A surface that combines a β-strand, a length of loop and the end of a helix poses a mixed chemical problem. A partner must satisfy backbone hydrogen-bonding groups, cover nonpolar carbon and accommodate nearby charges, all from a single fold. Such a site occurs on YigI, a bacterial medium/long-chain acyl-CoA thioesterase, approached here with an 82-residue minibinder.

The target sequence is: MTDALAFDNSPYMRFLGLTLEKSAKGYVEIRLPFRDEFLRHDGSDWLHGGVVSALVDIAGDYAVVTEVGTGVPTIDMRVDYLRPARRGDLLAVARTVRVGRTVSVADVEVRDAQGTVVAVGRAVYASPRAGPSKRA

The starting binder is: SSYMEEAIRFFEKKGDKELAEKLKKLHKLAKKNGTEDIAPLIIEDGIAYLSTKYYNKIKDPDERKLFREIANEFARKYLNIN

Computed backbone of the complex, before any changes:
């Protein structure tokens, strides 16, 4: 029942218009296409920091999903905003750090359209299964 | 070699005949529809990556349906997603 080409279990992710640029086990690249609604202010050259943190959360989640096979809720996350995010598409690059029985961790970089790393984050997710799991 | 042929060879080498055969069918549709220049999967350093780039550029319903089947099968087999 899964559609690997869509982030369609969430109205918010559909609203964002995210595209999956690359996906492999424990690794994803997700692009956020630019829209004016993502600007910090009307007429700004800069994107809202909330959009950047949304990408950290979502991309980290998807990196874990490629390992555990289902969506996982976020426990916490830290985002370091290194540079202002210039208007344009954003690319989030996420890798799993650990996929544990109850807790999983991913690292995320967010890059602007010029390839500059504008933020880094680490997100921690509740893995839904305790102990060994079986596949049906 | 085209991007389609690269993907086909990758899965043939992996022994995944099912995906290789579906990619051959996709290749025929892509030739017919003029979309064979777009990689259906990104292959780098021995890893195949799922991407939406191909899907975002194709318009033919049969091509879109077949690629979605390929992508879902790849996700089940290589990304642990059901």
């Amino acid at each position: 029942m899964t559609d690997a080409l869509a982030f369609d279990n969430s109205p918010y992710m559909r609203f964002l218009g995210l595209t999956l640029e690359k996906s492999a086990k424990g690794y994803v690249e997700i692009r956020l296409p630019f829209r004016d609604e993502f600007l910090r202010h009307d007429g700004s050259d800069w994107l809202h920091g909330g959009v950047v943190s949304a990408l950290v959360d979502i991309a980290g989640d998807y990196a874990v999903v490629t390992e555990v096979g289902t969506g996982v809720p976020t426990i916490d996350m830290r985002v370091d905003y290194l540079r202002p995010a210039r208007r344009g598409d954003l690319l989030a690059v996420a890798r799993t750090v650990r996929v544990g029985r109850t807790v999983s961790v991913a690292d995320v970089e967010v890059r602007d359209a010029q390839g500059t790393v504008v933020a880094v984050g680490r997100a921690v997710y509740a893995s839904p299964r305790a102990g060994p799991s079986k596949r049906a | 070699s085209s991007y389609m042929e690269e993907a086909i060879r990758f899965f043939e080498k992996k022994g995944d005949k099912e995906l290789a055969e579906k990619l051959k069918k996709l290749h025929k549709l892509a030739k017919k529809n003029g979309t064979e220049d777009i990689a259906p999967l990104i292959i780098e350093d021995g890893i195949a990556y799922l991407s939406t780039k191909y899907y975002n550029k194709i318009k033919d319903p049969d091509e879109r349906k077949l690629f979605r089947e390929i992508a879902n099968e790849f996700a089940r087999k290589y990304l642990n997603i059901n």

All structures here are computer models, and all binding effects are predicted from them rather than measured. Each variant carries substitutions in the binder and is compared with the template, the best design up to that point.

Modelling Ala48Pro with Tyr49Phe, both in the binder's second strand, suggests better binding. Position 48 still only grazes the target, while Phe49 keeps the ring's contacts with target Lys22, Ala24 and Tyr27 but leaves Ser23. Nearby, binder Thr52 shifts its backbone pairing from target Leu20 to Glu21. The strands may fit together better, although neither substitution can be credited alone. This variant becomes the template.

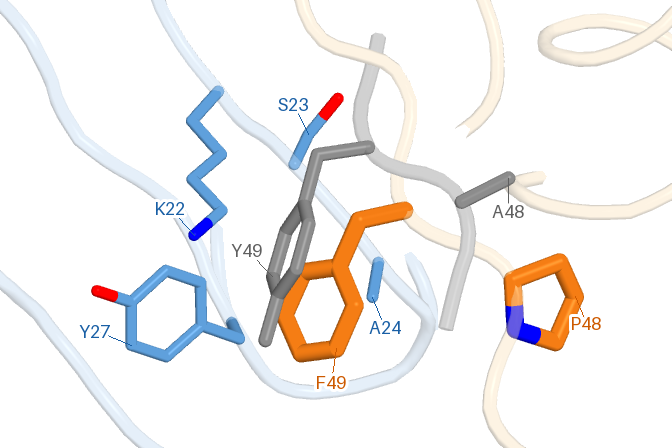
Tyr49Phe and Ala48Pro beside target Lys22, Ser23, Ala24 and Tyr27, with old side chains in gray, new ones in orange and target residues in blue. Dashes in these pictures mark polar contacts in a single prediction; the description keeps to bonds found in a majority of the models.

Introduced into this template, Asn72His greatly impairs predicted binding. Asn72, in the third helix, hydrogen-bonds to the backbone of target Ala4, whereas the histidine variant yields no reliable complex. The larger ring may be hard to accommodate in this particular background.

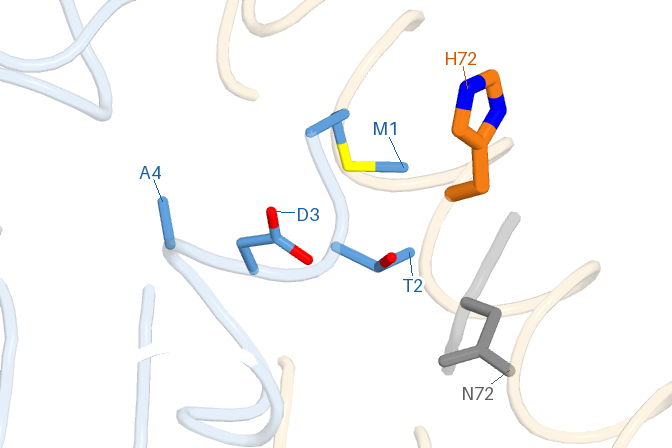
Asn72His near target Met1, Thr2, Asp3 and Ala4.

With Leu79Ala, computed binding deteriorates sharply. Leu79, late in the same helix, lies against target Ser23, Ala24, Lys25 and Thr66, bridging the target's strand and helix. A methyl group probably cannot span that gap, and the variant has no dependable placement.

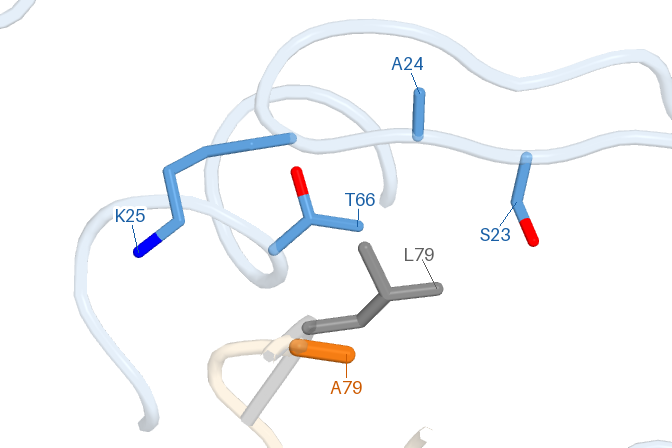
Leu79Ala, superimposed on the template's pose, with target Ser23, Ala24, Lys25 and Thr66.

For Ser51Ile, the predicted effect is strongly favorable. The second-strand serine hardly reaches target Glu21 and Lys22, but isoleucine rests against Lys22. Lysine offers a hydrocarbon stem beneath its charge, and a β-branched residue can plausibly cover it while favoring strand geometry. Ile51 joins the template.

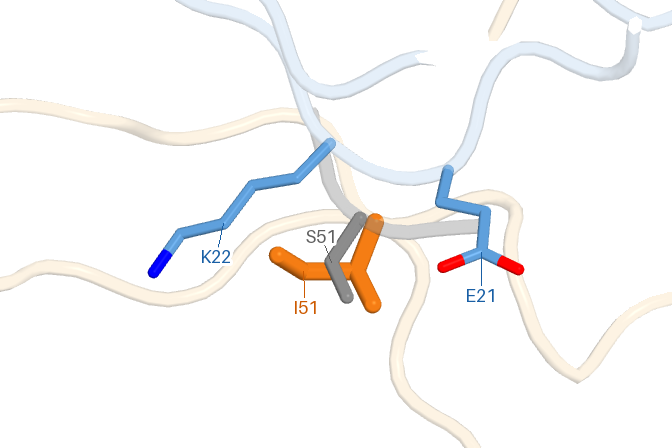
Ser51Ile beside target Glu21 and Lys22.

After Arg68Trp and Leu79Lys, the binder is predicted to bind far more loosely. In the template, third-helix Arg68 forms a salt bridge with target Asp3 and lies against Leu5. The variant removes that charge and adds one at the nonpolar Leu79 contact. With no credible model of the complex, the blame cannot be apportioned.

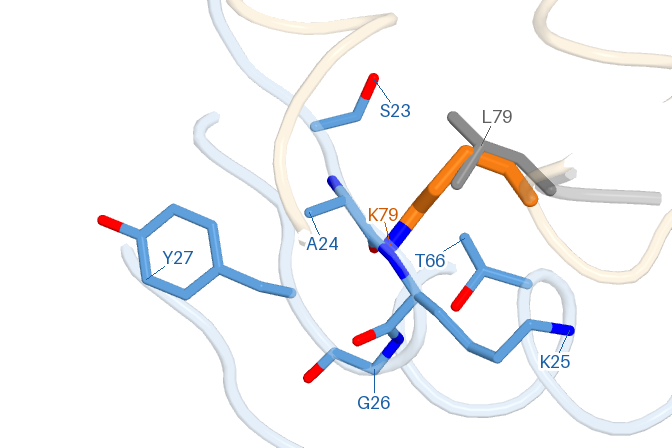
Leu79Lys, superimposed on the template's pose, with target Ser23 through Tyr27 and Thr66.

Consider Glu44Met with Ala75Asp, a pair expected to hurt binding severely. First-strand Glu44 makes a salt bridge with target Lys22, which methionine cannot replace. Ala75, in the third helix, only brushes target Ala4, and a carboxylate there may be poorly solvated. Either could explain why no convincing complex emerges.

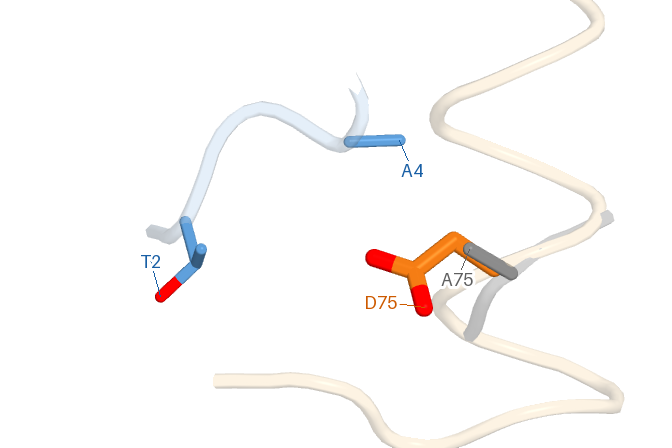
Ala75Asp near target Thr2 and Ala4.

Modelling Leu50Ala with Leu79Ala suggests poorer binding. Second-strand position 50 retains its backbone hydrogen bond to target Ser23, which needs no particular side chain. Ala79 has a defined position this time but merely skims target Ala24, Lys25, Val65 and Thr66, consistent with a need for leucine's reach.

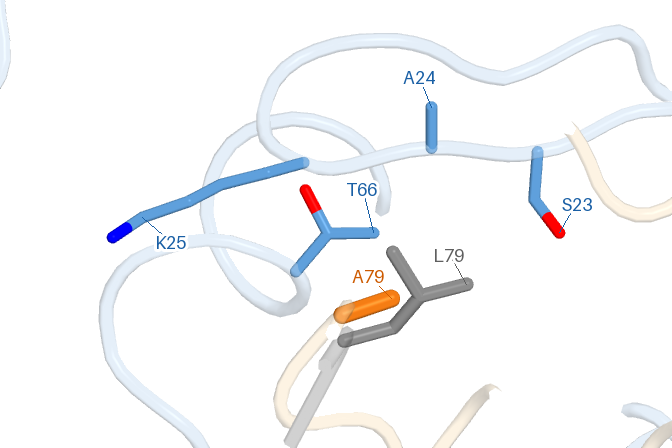
Leu79Ala with target Ser23, Ala24, Lys25 and Thr66.

When introduced together, Phe49Trp and Arg68Tyr leave predicted binding about the same. Trp49 covers the same target residues as phenylalanine: Lys22, Ala24 and Tyr27. Tyr68 makes no lasting contact, so the salt bridge to target Asp3 disappears, as does that between binder Glu44 and target Lys22. These ion pairs appear dispensable, unless the larger ring compensates for them.

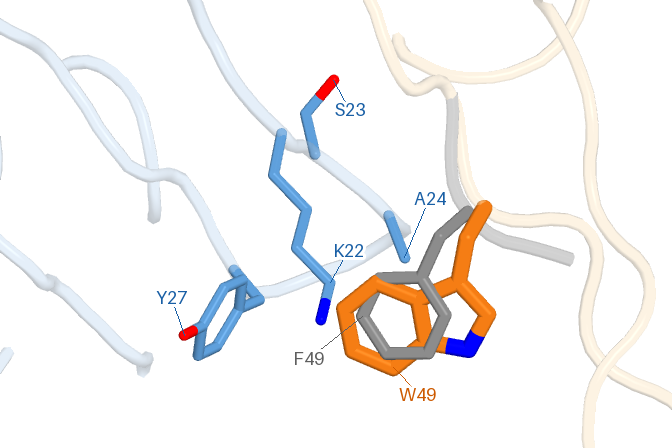
Phe49Trp against target Lys22, Ser23, Ala24 and Tyr27.

With Leu50Ile and Asn72Glu, computed binding falls below the template's. Ile50 preserves the backbone bond to target Ser23. Glu72, however, gives up asparagine's hydrogen bonds to target Asp3 and Ala4 and scarcely meets Thr2 and Leu5, while binder Thr52 and Tyr55 lose their hold on Leu5. Repulsion from Asp3 is conceivable, but either substitution could be responsible.

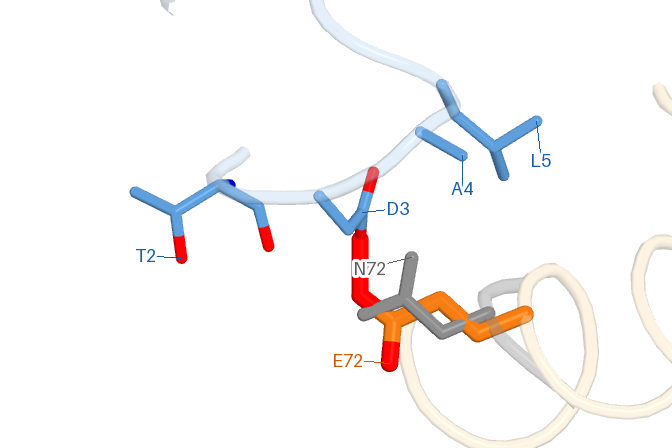
Asn72Glu near target Thr2, Asp3, Ala4 and Leu5.

The predicted effect of Tyr78Phe is strongly unfavorable. Tyr78, in the third helix, has only marginal contact with target Lys25, yet removing its hydroxyl leaves no trustworthy binding mode. The interface contacts do not explain this result.

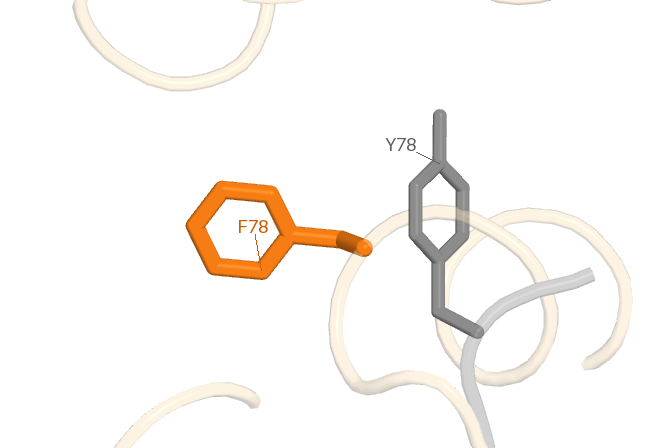
Tyr78Phe, superimposed on the template's pose, with no target residue near enough to be drawn.

After Leu50Ile alone, the binder is expected to bind more loosely. The backbone bond to target Ser23 persists, but binder Leu79 loses contact with Ser23 and binder Asn80 with target Gly69. Leucine's shape may help position the third helix. This substitution could also account for the earlier decline when it was paired with Asn72Glu.

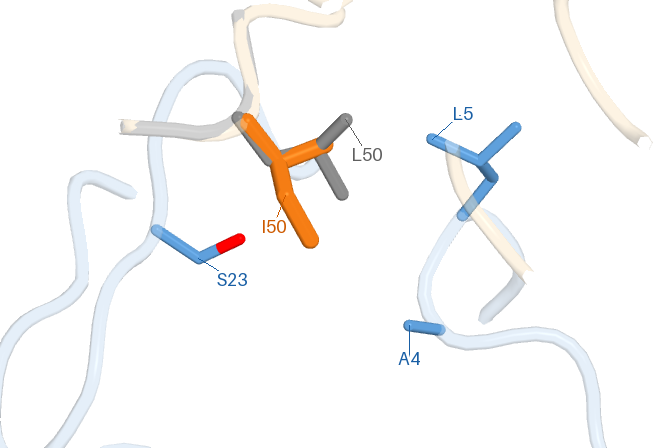
Leu50Ile with target Ala4, Leu5 and Ser23.

Consider Asn82Gln, at the binder's C-terminus, which is expected to make little difference to binding. Asparagine rests against target Thr2, whereas the glutamine residue engages it through backbone hydrogen bonds. The chain end probably just exchanges one modest interaction for another.

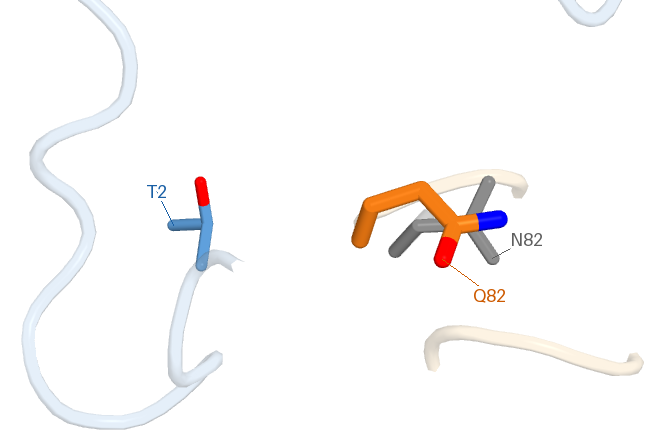
Asn82Gln beside target Thr2.

Calculations on Leu50Ala with Leu79His suggest much poorer binding. The variant has no reliable pose in which to trace the bond from position 50 to target Ser23 or the packing at 79. Because Ala50 does yield a complex alongside Ala79, suspicion falls on the polar, rigid imidazole as a replacement for leucine.

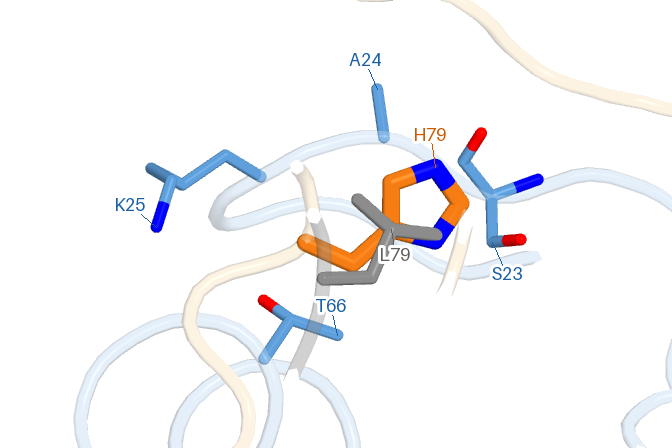
Leu79His, superimposed on the template's pose, with target Ser23, Ala24, Lys25 and Thr66.

Introducing Asn80Lys into the C-terminal loop has no appreciable effect on predicted binding. Asn80 hydrogen-bonds to the backbone of target Thr66 and touches Gly69, while lysine bonds to the backbone of Glu67 instead. Either donor seems able to serve the carbonyls at the end of this target helix.

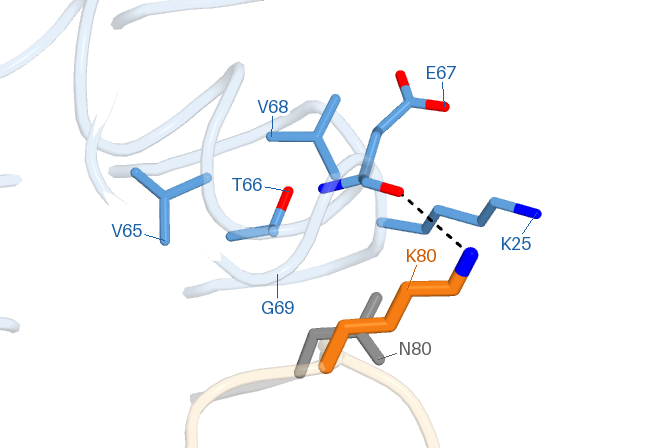
Asn80Lys near target Lys25 and Val65 through Gly69.

With Phe49Tyr and Asn72His, computed binding improves. The restored Tyr49 keeps the ring's contacts with target Lys22, Ala24 and Tyr27. His72 trades asparagine's bonds to target Asp3 and Ala4 for packing against Leu5 and Phe7 and a hydrogen bond to the Ala6 backbone. Binder Arg68 gains a bond to the target's Asp3 backbone, and binder Glu44 loses its salt bridge.

Histidine's ability to both pack and hydrogen-bond offers a plausible explanation. Yet it fared badly beside Phe49 and Ser51, so its value appears to depend on context, and it cannot take sole credit. Both substitutions enter the template.

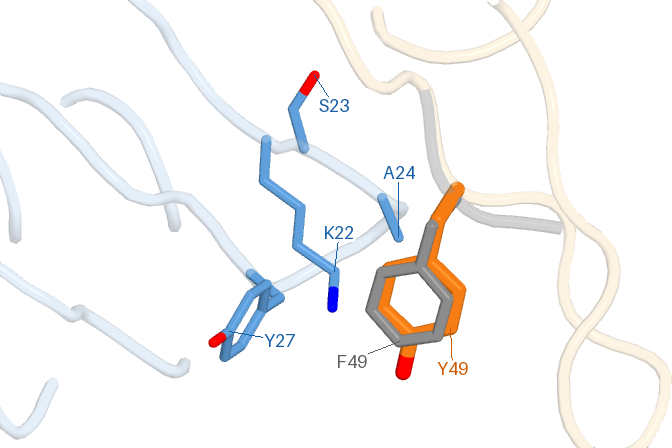
Phe49Tyr against target Lys22, Ser23, Ala24 and Tyr27.

For Lys53Phe, in the loop after the second strand, the predicted effect is highly unfavorable. Both residues pair through their backbone with target Glu21 and lie against it, and phenylalanine even removes a positive charge close to target Arg31. The contacts thus offer little explanation, though lysine's charge may suit the acidic Glu21 better than an aromatic ring does.

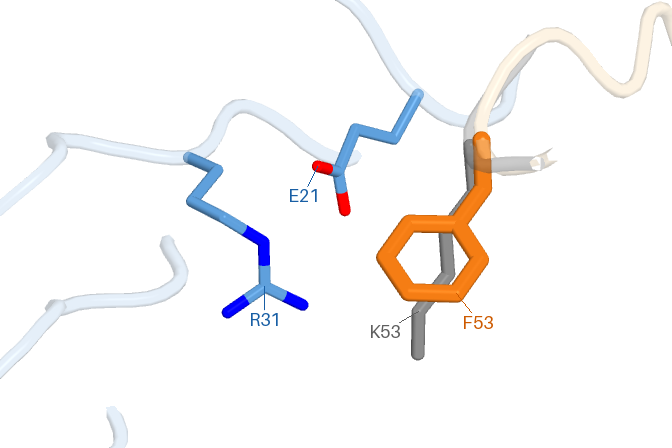
Lys53Phe with target Glu21 and Arg31.

The best design is therefore the template carrying Ala48Pro, Ser51Ile and Asn72His, with position 49 returned to tyrosine. It is predicted to bind far better than the starting design, through a confidently modelled interface.

Its sequence is: SSYMEEAIRFFEKKGDKELAEKLKKLHKLAKKNGTEDIAPLIIEDGIPYLITKYYNKIKDPDERKLFREIAHEFARKYLNIN

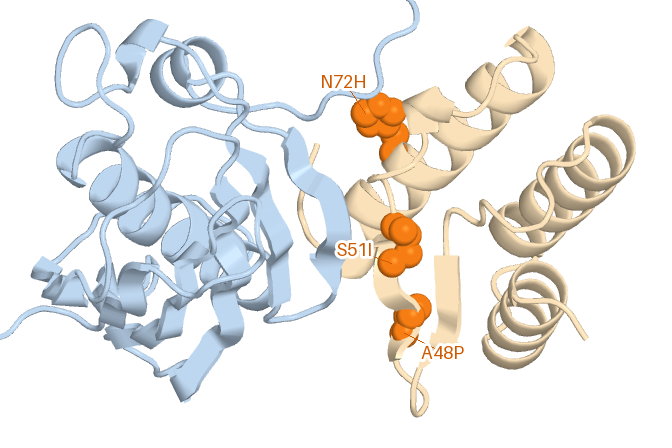
The final complex, with the target in pale blue, the binder in pale orange and side chains that differ from the start as orange spheres.

The predictions favor a binder that pairs its backbone with the target's strand, from positions 52 and 53 to Glu21 and from 50 to Ser23, and then covers the neighboring side chains. Position 49 takes an aromatic ring against target Lys22, Ala24 and Tyr27. Isoleucine at 51, also against Lys22, gives the clearest single gain.

The binder's third helix supplies the other side of the interface. Leucine at 79 bridges the target's strand and Thr66. Binder Phe67, Ala71, His72 and Ala75 gather around target Leu5 and Phe7, with histidine favored only in the company of Tyr49 and Ile51. The salt bridges from positions 44 and 68 seem less important, and positions 80 and 82 tolerate the polar alternatives tried.

The models argue against shortening Leu79 or making it polar, replacing Leu50 even with its isomer, and putting phenylalanine in place of Lys53 or Tyr78. Acidic residues at 72 and 75 are also suspect, though each was tried only alongside another substitution.